The binder, a nanobody, covers a largely helical surface on a DUF488 family protein from Alcaligenaceae, where nonpolar side chains lie among polar and charged ones. Every structure and outcome here comes from prediction, and none from experiment.

Target sequence: MVGRVFLDRIQNAIHHPAVDHPRVLTDRLWPRGLRKEALGDIQWYKEASPSTELRKVFHAGELDVPAFQIAYTKQLLSEASCLDPLLTLLNNGDITLLTATKDASTSYLSVLKAVLLDRATHRHNVKAP

Starting nanobody: QVQLVESGGGLVQAGDSLRLSCAASGRTSSNQVMAWFRQAPGKEREFVAAIIIIIGGTYYADSVRGRFTISKDNAKNTVNLRMNSLKSEDTAIYYCAAARLYRVKTPGSASSYDYWGQGTQVTVSS

Numbering runs sequentially along each chain, without an antibody scheme. Initially, CDR2 reaches target Pro66, Gln69, Ile70, Val111, Ala114 and Asp118, while CDR3 meets target Ile70, Thr73 and Lys74. Mutations are always in the binder, and each variant is compared with the reference, the best design so far.

## Positions 31 and 101

In p.Asn31Asp/p.Leu101Ile, CDR1's Asn31 starts without a lasting contact, while CDR3's Leu101 lies against target Thr73 and Lys74. The modelled interface improves, making this the reference. Ile101 keeps both partners and Asp31 grazes target Leu77. Binder Ser30 gains a hydrogen bond to target Asp118, and binder Ile54 reaches target Val115. The loops may sit better, though neither mutation can be credited alone.

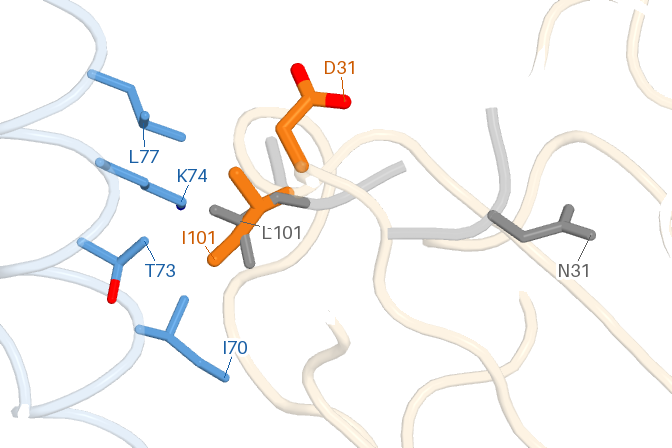
Close-up of p.Asn31Asp/p.Leu101Ile with target Ile70, Thr73, Lys74 and Leu77; old side chains are gray, new ones orange and target residues blue. The close-ups each come from a single predicted structure, whose polar contacts are dashed; the text follows the consensus of the predictions, so the two can differ.

## Position 104

p.Val104Ala trims a CDR3 residue whose backbone hydrogen-bonds to target Lys74. The modelled interaction gets weaker, so valine stays. The bond survives, which suggests that valine's side chain also contributes, perhaps by shaping the loop.

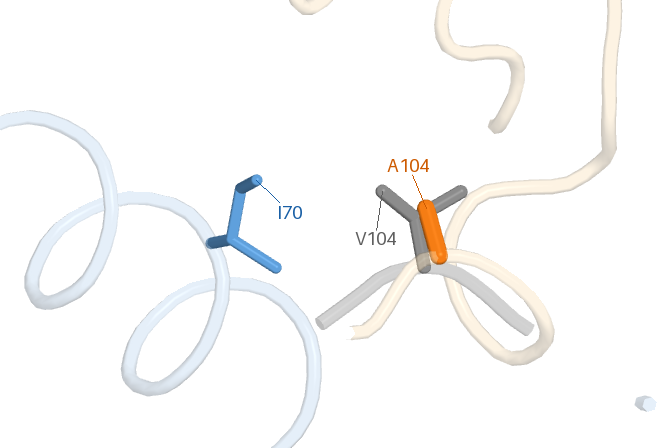
p.Val104Ala beside target Ile70.

## Position 102

CDR3's Tyr102 only brushes target Lys74, and p.Tyr102Phe removes its hydroxyl. This is predicted to stabilize the complex and is carried forward. Phe102 rests on target Lys74 and Leu77. Without a hydroxyl to solvate, the ring probably settles more easily against the leucine and the lysine's hydrocarbon stem.

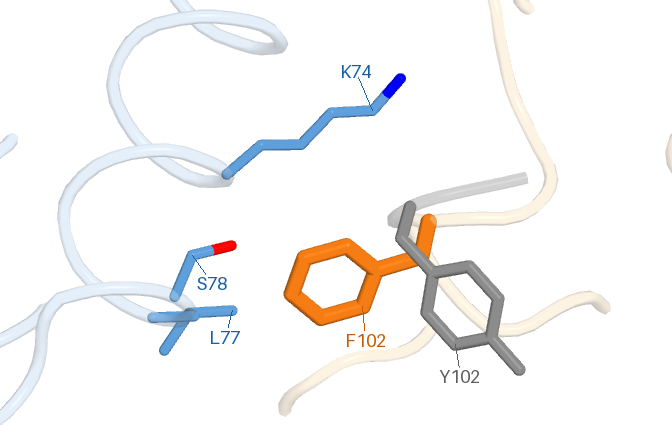
p.Tyr102Phe with target Lys74, Leu77 and Ser78.

## Position 55

p.Ile55Met replaces a CDR2 residue now nestled against target Gln69, Val111 and Ala114. The modelled interface deteriorates sharply, and Ile55 remains. Methionine keeps only Gln69. Nonpolar character alone seems insufficient, and a flexible chain may hold this patch poorly.

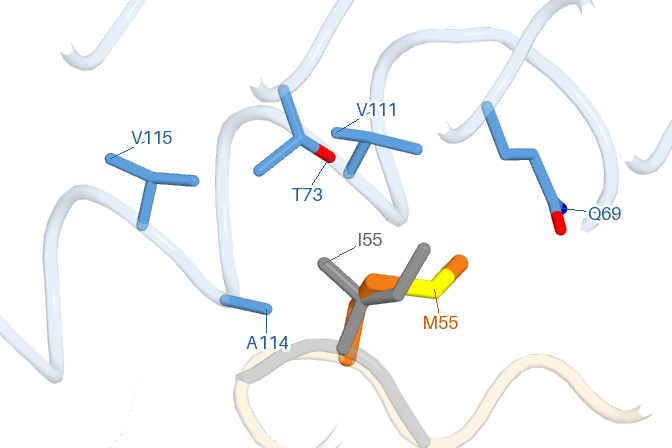
p.Ile55Met with target Gln69, Thr73, Val111, Ala114 and Val115.

## Positions 30, 54 and 101

Next comes p.Ser30Asn/p.Ile54Leu/p.Ile101Phe. Ser30 hydrogen-bonds to target Asp118, Ile54 touches target Val115 and Asp118, and Ile101 now spans target Ile70, Thr73 and Lys74. The combination is predicted to destabilize the complex greatly and is dropped. Asn30 keeps the bond, but Leu54 loses Val115 and Phe101 trades Ile70 for Leu77. Altered packing is a plausible cause, though the individual effects cannot be separated.

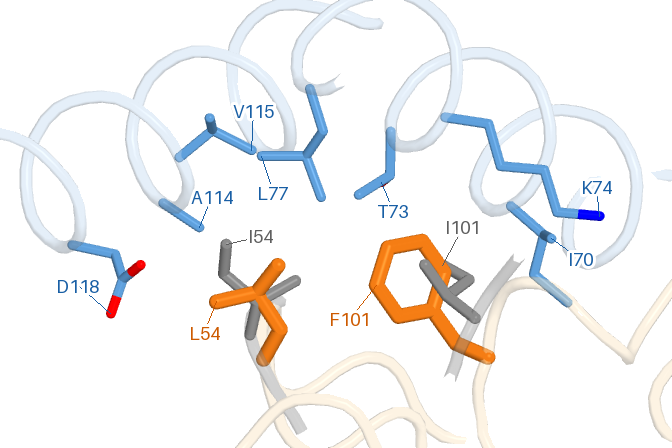
p.Ile54Leu/p.Ile101Phe with target Ile70, Thr73, Lys74, Leu77, Val115 and Asp118.

## Position 59

p.Tyr59Glu puts an acid in place of the CDR2 ring lying on target Pro66. The modelled interaction weakens, and tyrosine is retained. Glu59 still touches the proline but brings its negative charge near target Asp64, so repulsion may compound the loss of the ring.

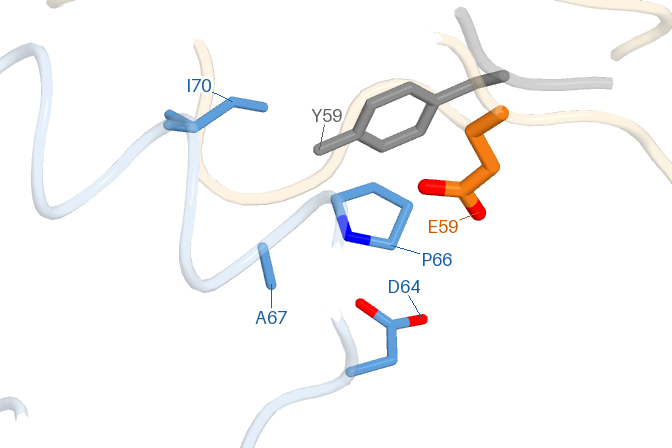
p.Tyr59Glu with target Asp64, Pro66, Ala67 and Ile70.

## Position 54

p.Ile54His changes the CDR2 residue that leans on target Val115 and Asp118. The modelled interface deteriorates severely, leaving the reference unchanged. The nanobody can no longer be placed reliably, so new contacts cannot be read. A polar ring may be a poor substitute for compact aliphatic packing.

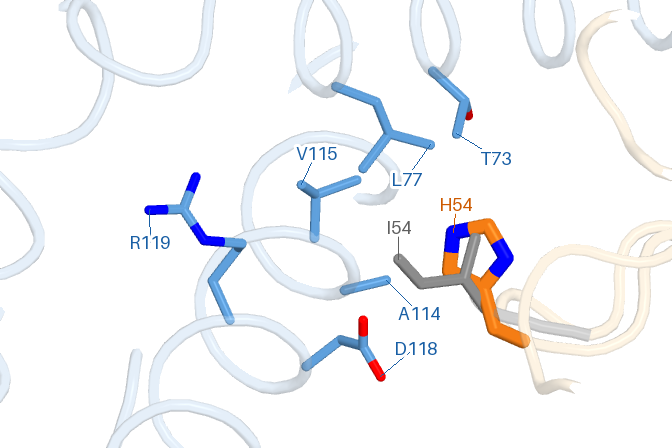
p.Ile54His with target Leu77, Ala114, Val115 and Asp118.

## Positions 52 and 101

p.Ile52Val/p.Ile101Asn alters two residues that share target Ile70, with Ile101 also covering Thr73 and Lys74. The pair is predicted to destabilize the complex strongly and is discarded. Again the binding geometry is uncertain. Shortening one side chain and making the other polar could strip nonpolar cover from Ile70, but either might dominate.

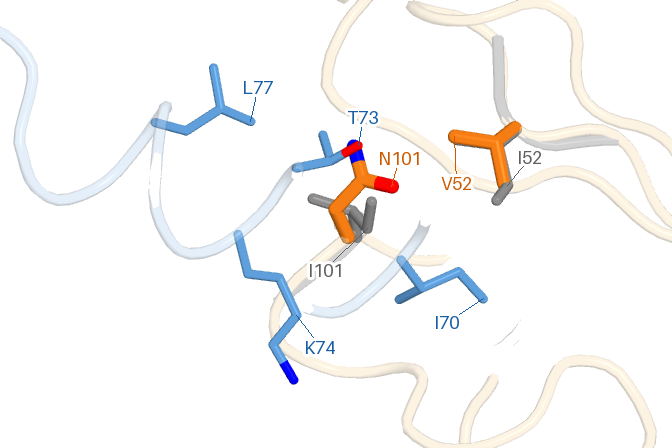
p.Ile52Val/p.Ile101Asn with target Ile70, Thr73, Lys74 and Leu77.

## Positions 57 and 104

In p.Gly57Gln/p.Val104Met, CDR2's Gly57 starts at the fringe of target Gln69, and Val104 has its backbone bond to target Lys74. The modelled interaction gets weaker, and neither mutation is kept. Gln57 packs against Gln69, Met104 adds target Ile70, and binder Pro107 reaches target Pro66. However, binder Ser30, Ile54 and Ile55 lose target Asp118, Val115 and Gln69, respectively. The added bulk may shift the nanobody away from established contacts.

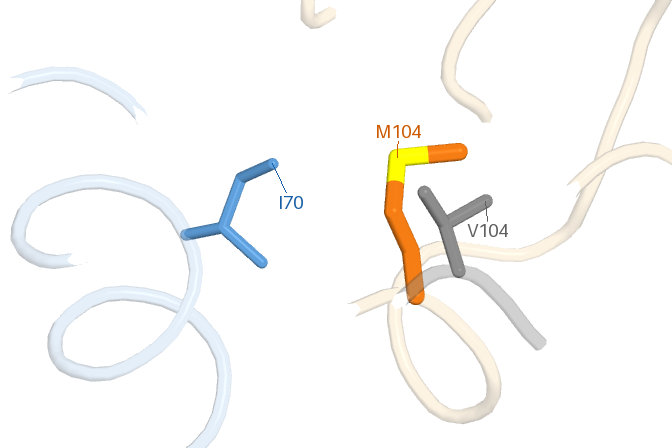
p.Val104Met beside target Ile70.

## Positions 30, 31 and 59

p.Ser30Gln/p.Asp31His/p.Tyr59Leu replaces residues that respectively hydrogen-bond to target Asp118, graze Leu77 and cover Pro66. The modelled interface deteriorates, so the reference stands. Gln30 hardly reaches Asp118, while His31 takes over that bond and packs against Leu77. Leu59 stays on Pro66. Losing the aromatic ring may be costly, as with Glu59, but the CDR1 mutations could also be responsible.

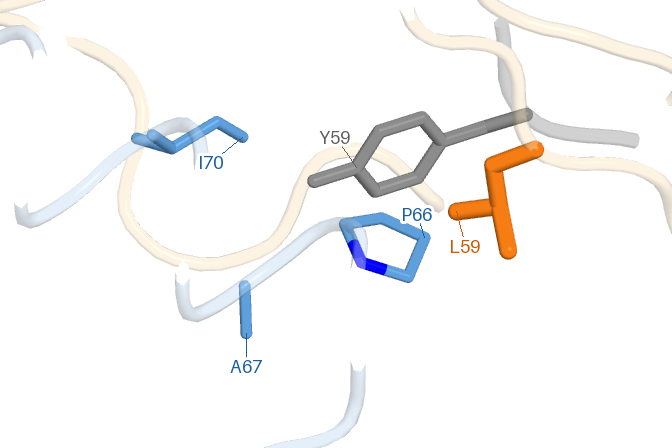
p.Tyr59Leu with target Pro66, Ala67 and Ile70.

## Position 106

p.Thr106His changes a CDR3 residue with no persistent target contact. The modelled interaction gets stronger, and this becomes the reference. His106 hydrogen-bonds to Asp64 in a target loop, while binder Val104 gains target Ile70 and binder Pro107 gains target Pro66. Histidine probably reaches a carboxylate that threonine cannot, drawing its neighbors closer.

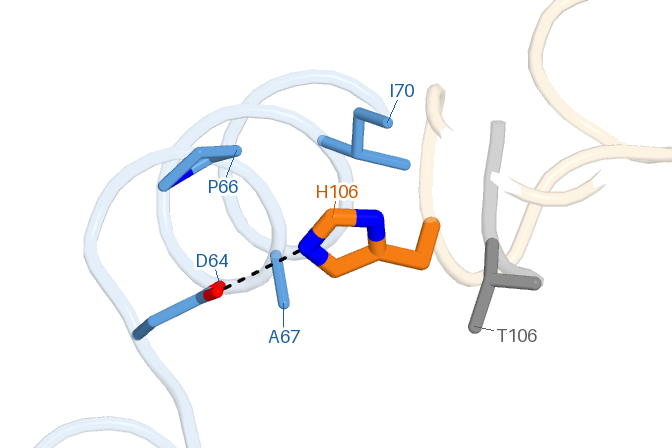
p.Thr106His with target Asp64, Pro66, Ala67 and Ile70.

## Positions 29, 32 and 112

p.Ser29Gly/p.Gln32Leu/p.Ser112Asp alters two CDR1 residues and one in CDR3, none consistently touching the target. The set is predicted to stabilize the complex, and all three join the reference. The new residues make no lasting contacts either, and binder Ile101 loses target Ile70. The contacts do not explain this gain.

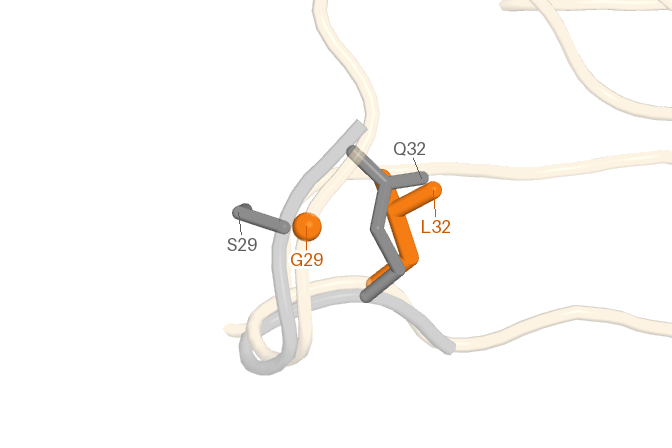
p.Ser29Gly/p.Gln32Leu, with no target residue near enough to draw.

## Arginine at 55

p.Ile55Arg introduces a charge where isoleucine meets target Gln69, Val111 and Ala114. The modelled interaction becomes much weaker, so isoleucine stays. Arg55 keeps Val111 and Ala114 and exchanges Gln69 for packing and a hydrogen bond with target Thr73. Binder Ile54 gains target Leu77, but binder Ser30 loses its bond to target Asp118. Another flexible chain, now charged, probably suits this largely nonpolar patch badly.

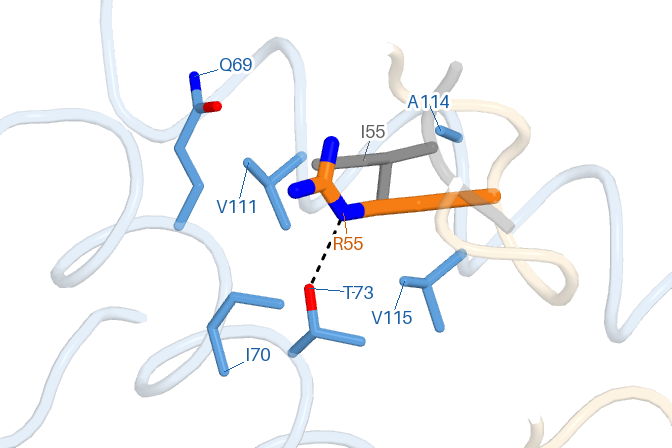
p.Ile55Arg with target Gln69, Thr73, Val111 and Ala114.

## Tyrosine at 55

p.Ile55Tyr offers a ring to the same target residues, Gln69, Val111 and Ala114. The modelled interface is essentially unchanged, and the reference keeps Ile55. Tyr55 holds Gln69 and Val111 but not Ala114. Binder Ile54 regains target Val115, while binder Val104 loses target Ile70. Size alone thus seems not to be the obstacle, since a fairly rigid side chain fares better than methionine or arginine.

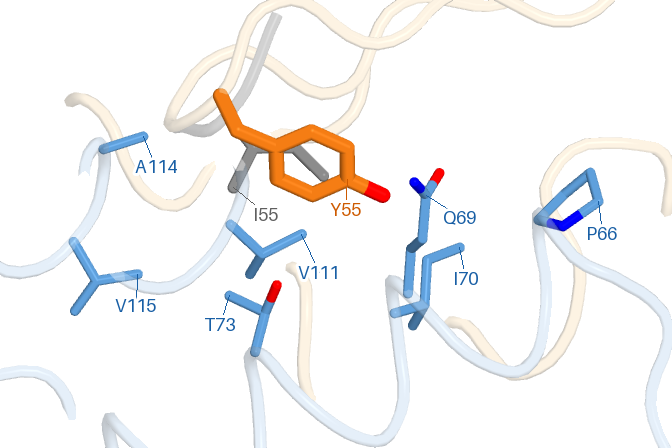
p.Ile55Tyr with target Gln69, Val111, Ala114 and Val115.

## Positions 57 and 102

p.Gly57Pro/p.Phe102Tyr replaces the glycine skimming target Gln69 and the phenylalanine resting on target Lys74 and Leu77. The pair is predicted to destabilize the complex and is set aside. Pro57 contacts Gln69, binder Ile55 loses it, and binder Ile54 gains Leu77. Tyr102 again only brushes Lys74. That fits the earlier preference for phenylalanine, although proline may contribute too.

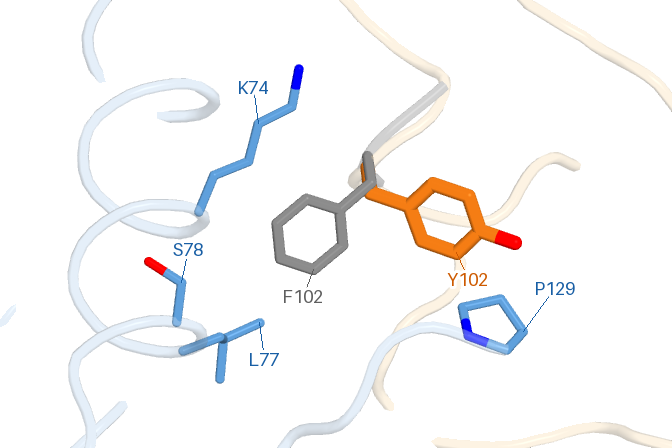
p.Phe102Tyr with target Lys74, Leu77 and Ser78.

## Tyrosine at 104

p.Val104Tyr enlarges a residue that now touches target Ile70 and bonds through its backbone to target Lys74. The modelled interface deteriorates markedly, and valine is kept. Tyr104 preserves both interactions, but binder Pro107 loses Ile70. The ring may crowd the loop, and given the alanine result, an intermediate size appears to fit best.

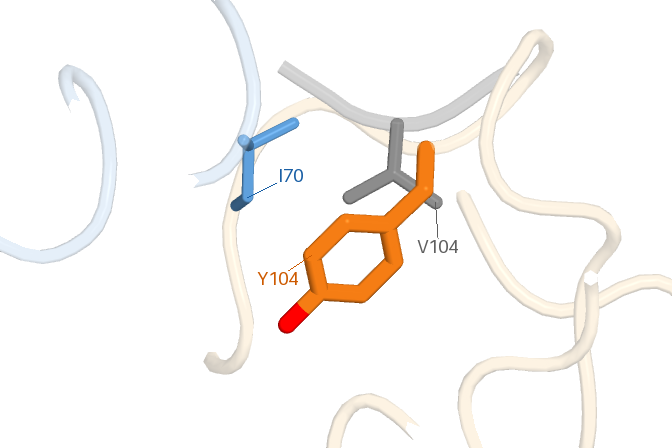
p.Val104Tyr beside target Ile70.

## What this target wants

The best design carries p.Ser29Gly/p.Asn31Asp/p.Gln32Leu/p.Leu101Ile/p.Tyr102Phe/p.Thr106His/p.Ser112Asp. Its interface is confidently modelled and greatly improved over the start.

Final nanobody: QVQLVESGGGLVQAGDSLRLSCAASGRTGSDLVMAWFRQAPGKEREFVAAIIIIIGGTYYADSVRGRFTISKDNAKNTVNLRMNSLKSEDTAIYYCAAARIFRVKHPGSASDYDYWGQGTQVTVSS

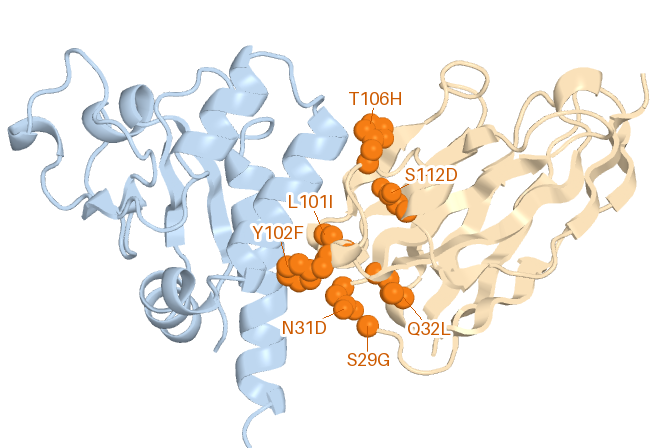
The whole final complex, with the target pale blue, the binder pale orange and side chains that differ from the start as orange spheres.

The predictions favor close nonpolar packing bordered by hydrogen bonds. Binder Ile52, Val104 and Pro107 cover target Ile70, while binder Ile101 rests on target Thr73 and binder Ile54 on target Asp118. Binder position 55 suits isoleucine against target Gln69, Val111 and Ala114, with tyrosine tolerated. Rings serve at binder Phe102, over target Lys74 and Leu77, and Tyr59, over target Pro66. Hydrogen bonds link binder Ser30 to target Asp118, binder His106 to target Asp64, and the binder's Val104 backbone to target Lys74.

The predictions disfavor histidine at binder position 54, long flexible chains at 55, an acid at 59, a ring hydroxyl at 102, and either alanine or tyrosine at 104. Evidence against changing 52 or 57, or replacing Ile101, is less direct because those mutations came in combinations. New contacts often fail to help when established ones are lost.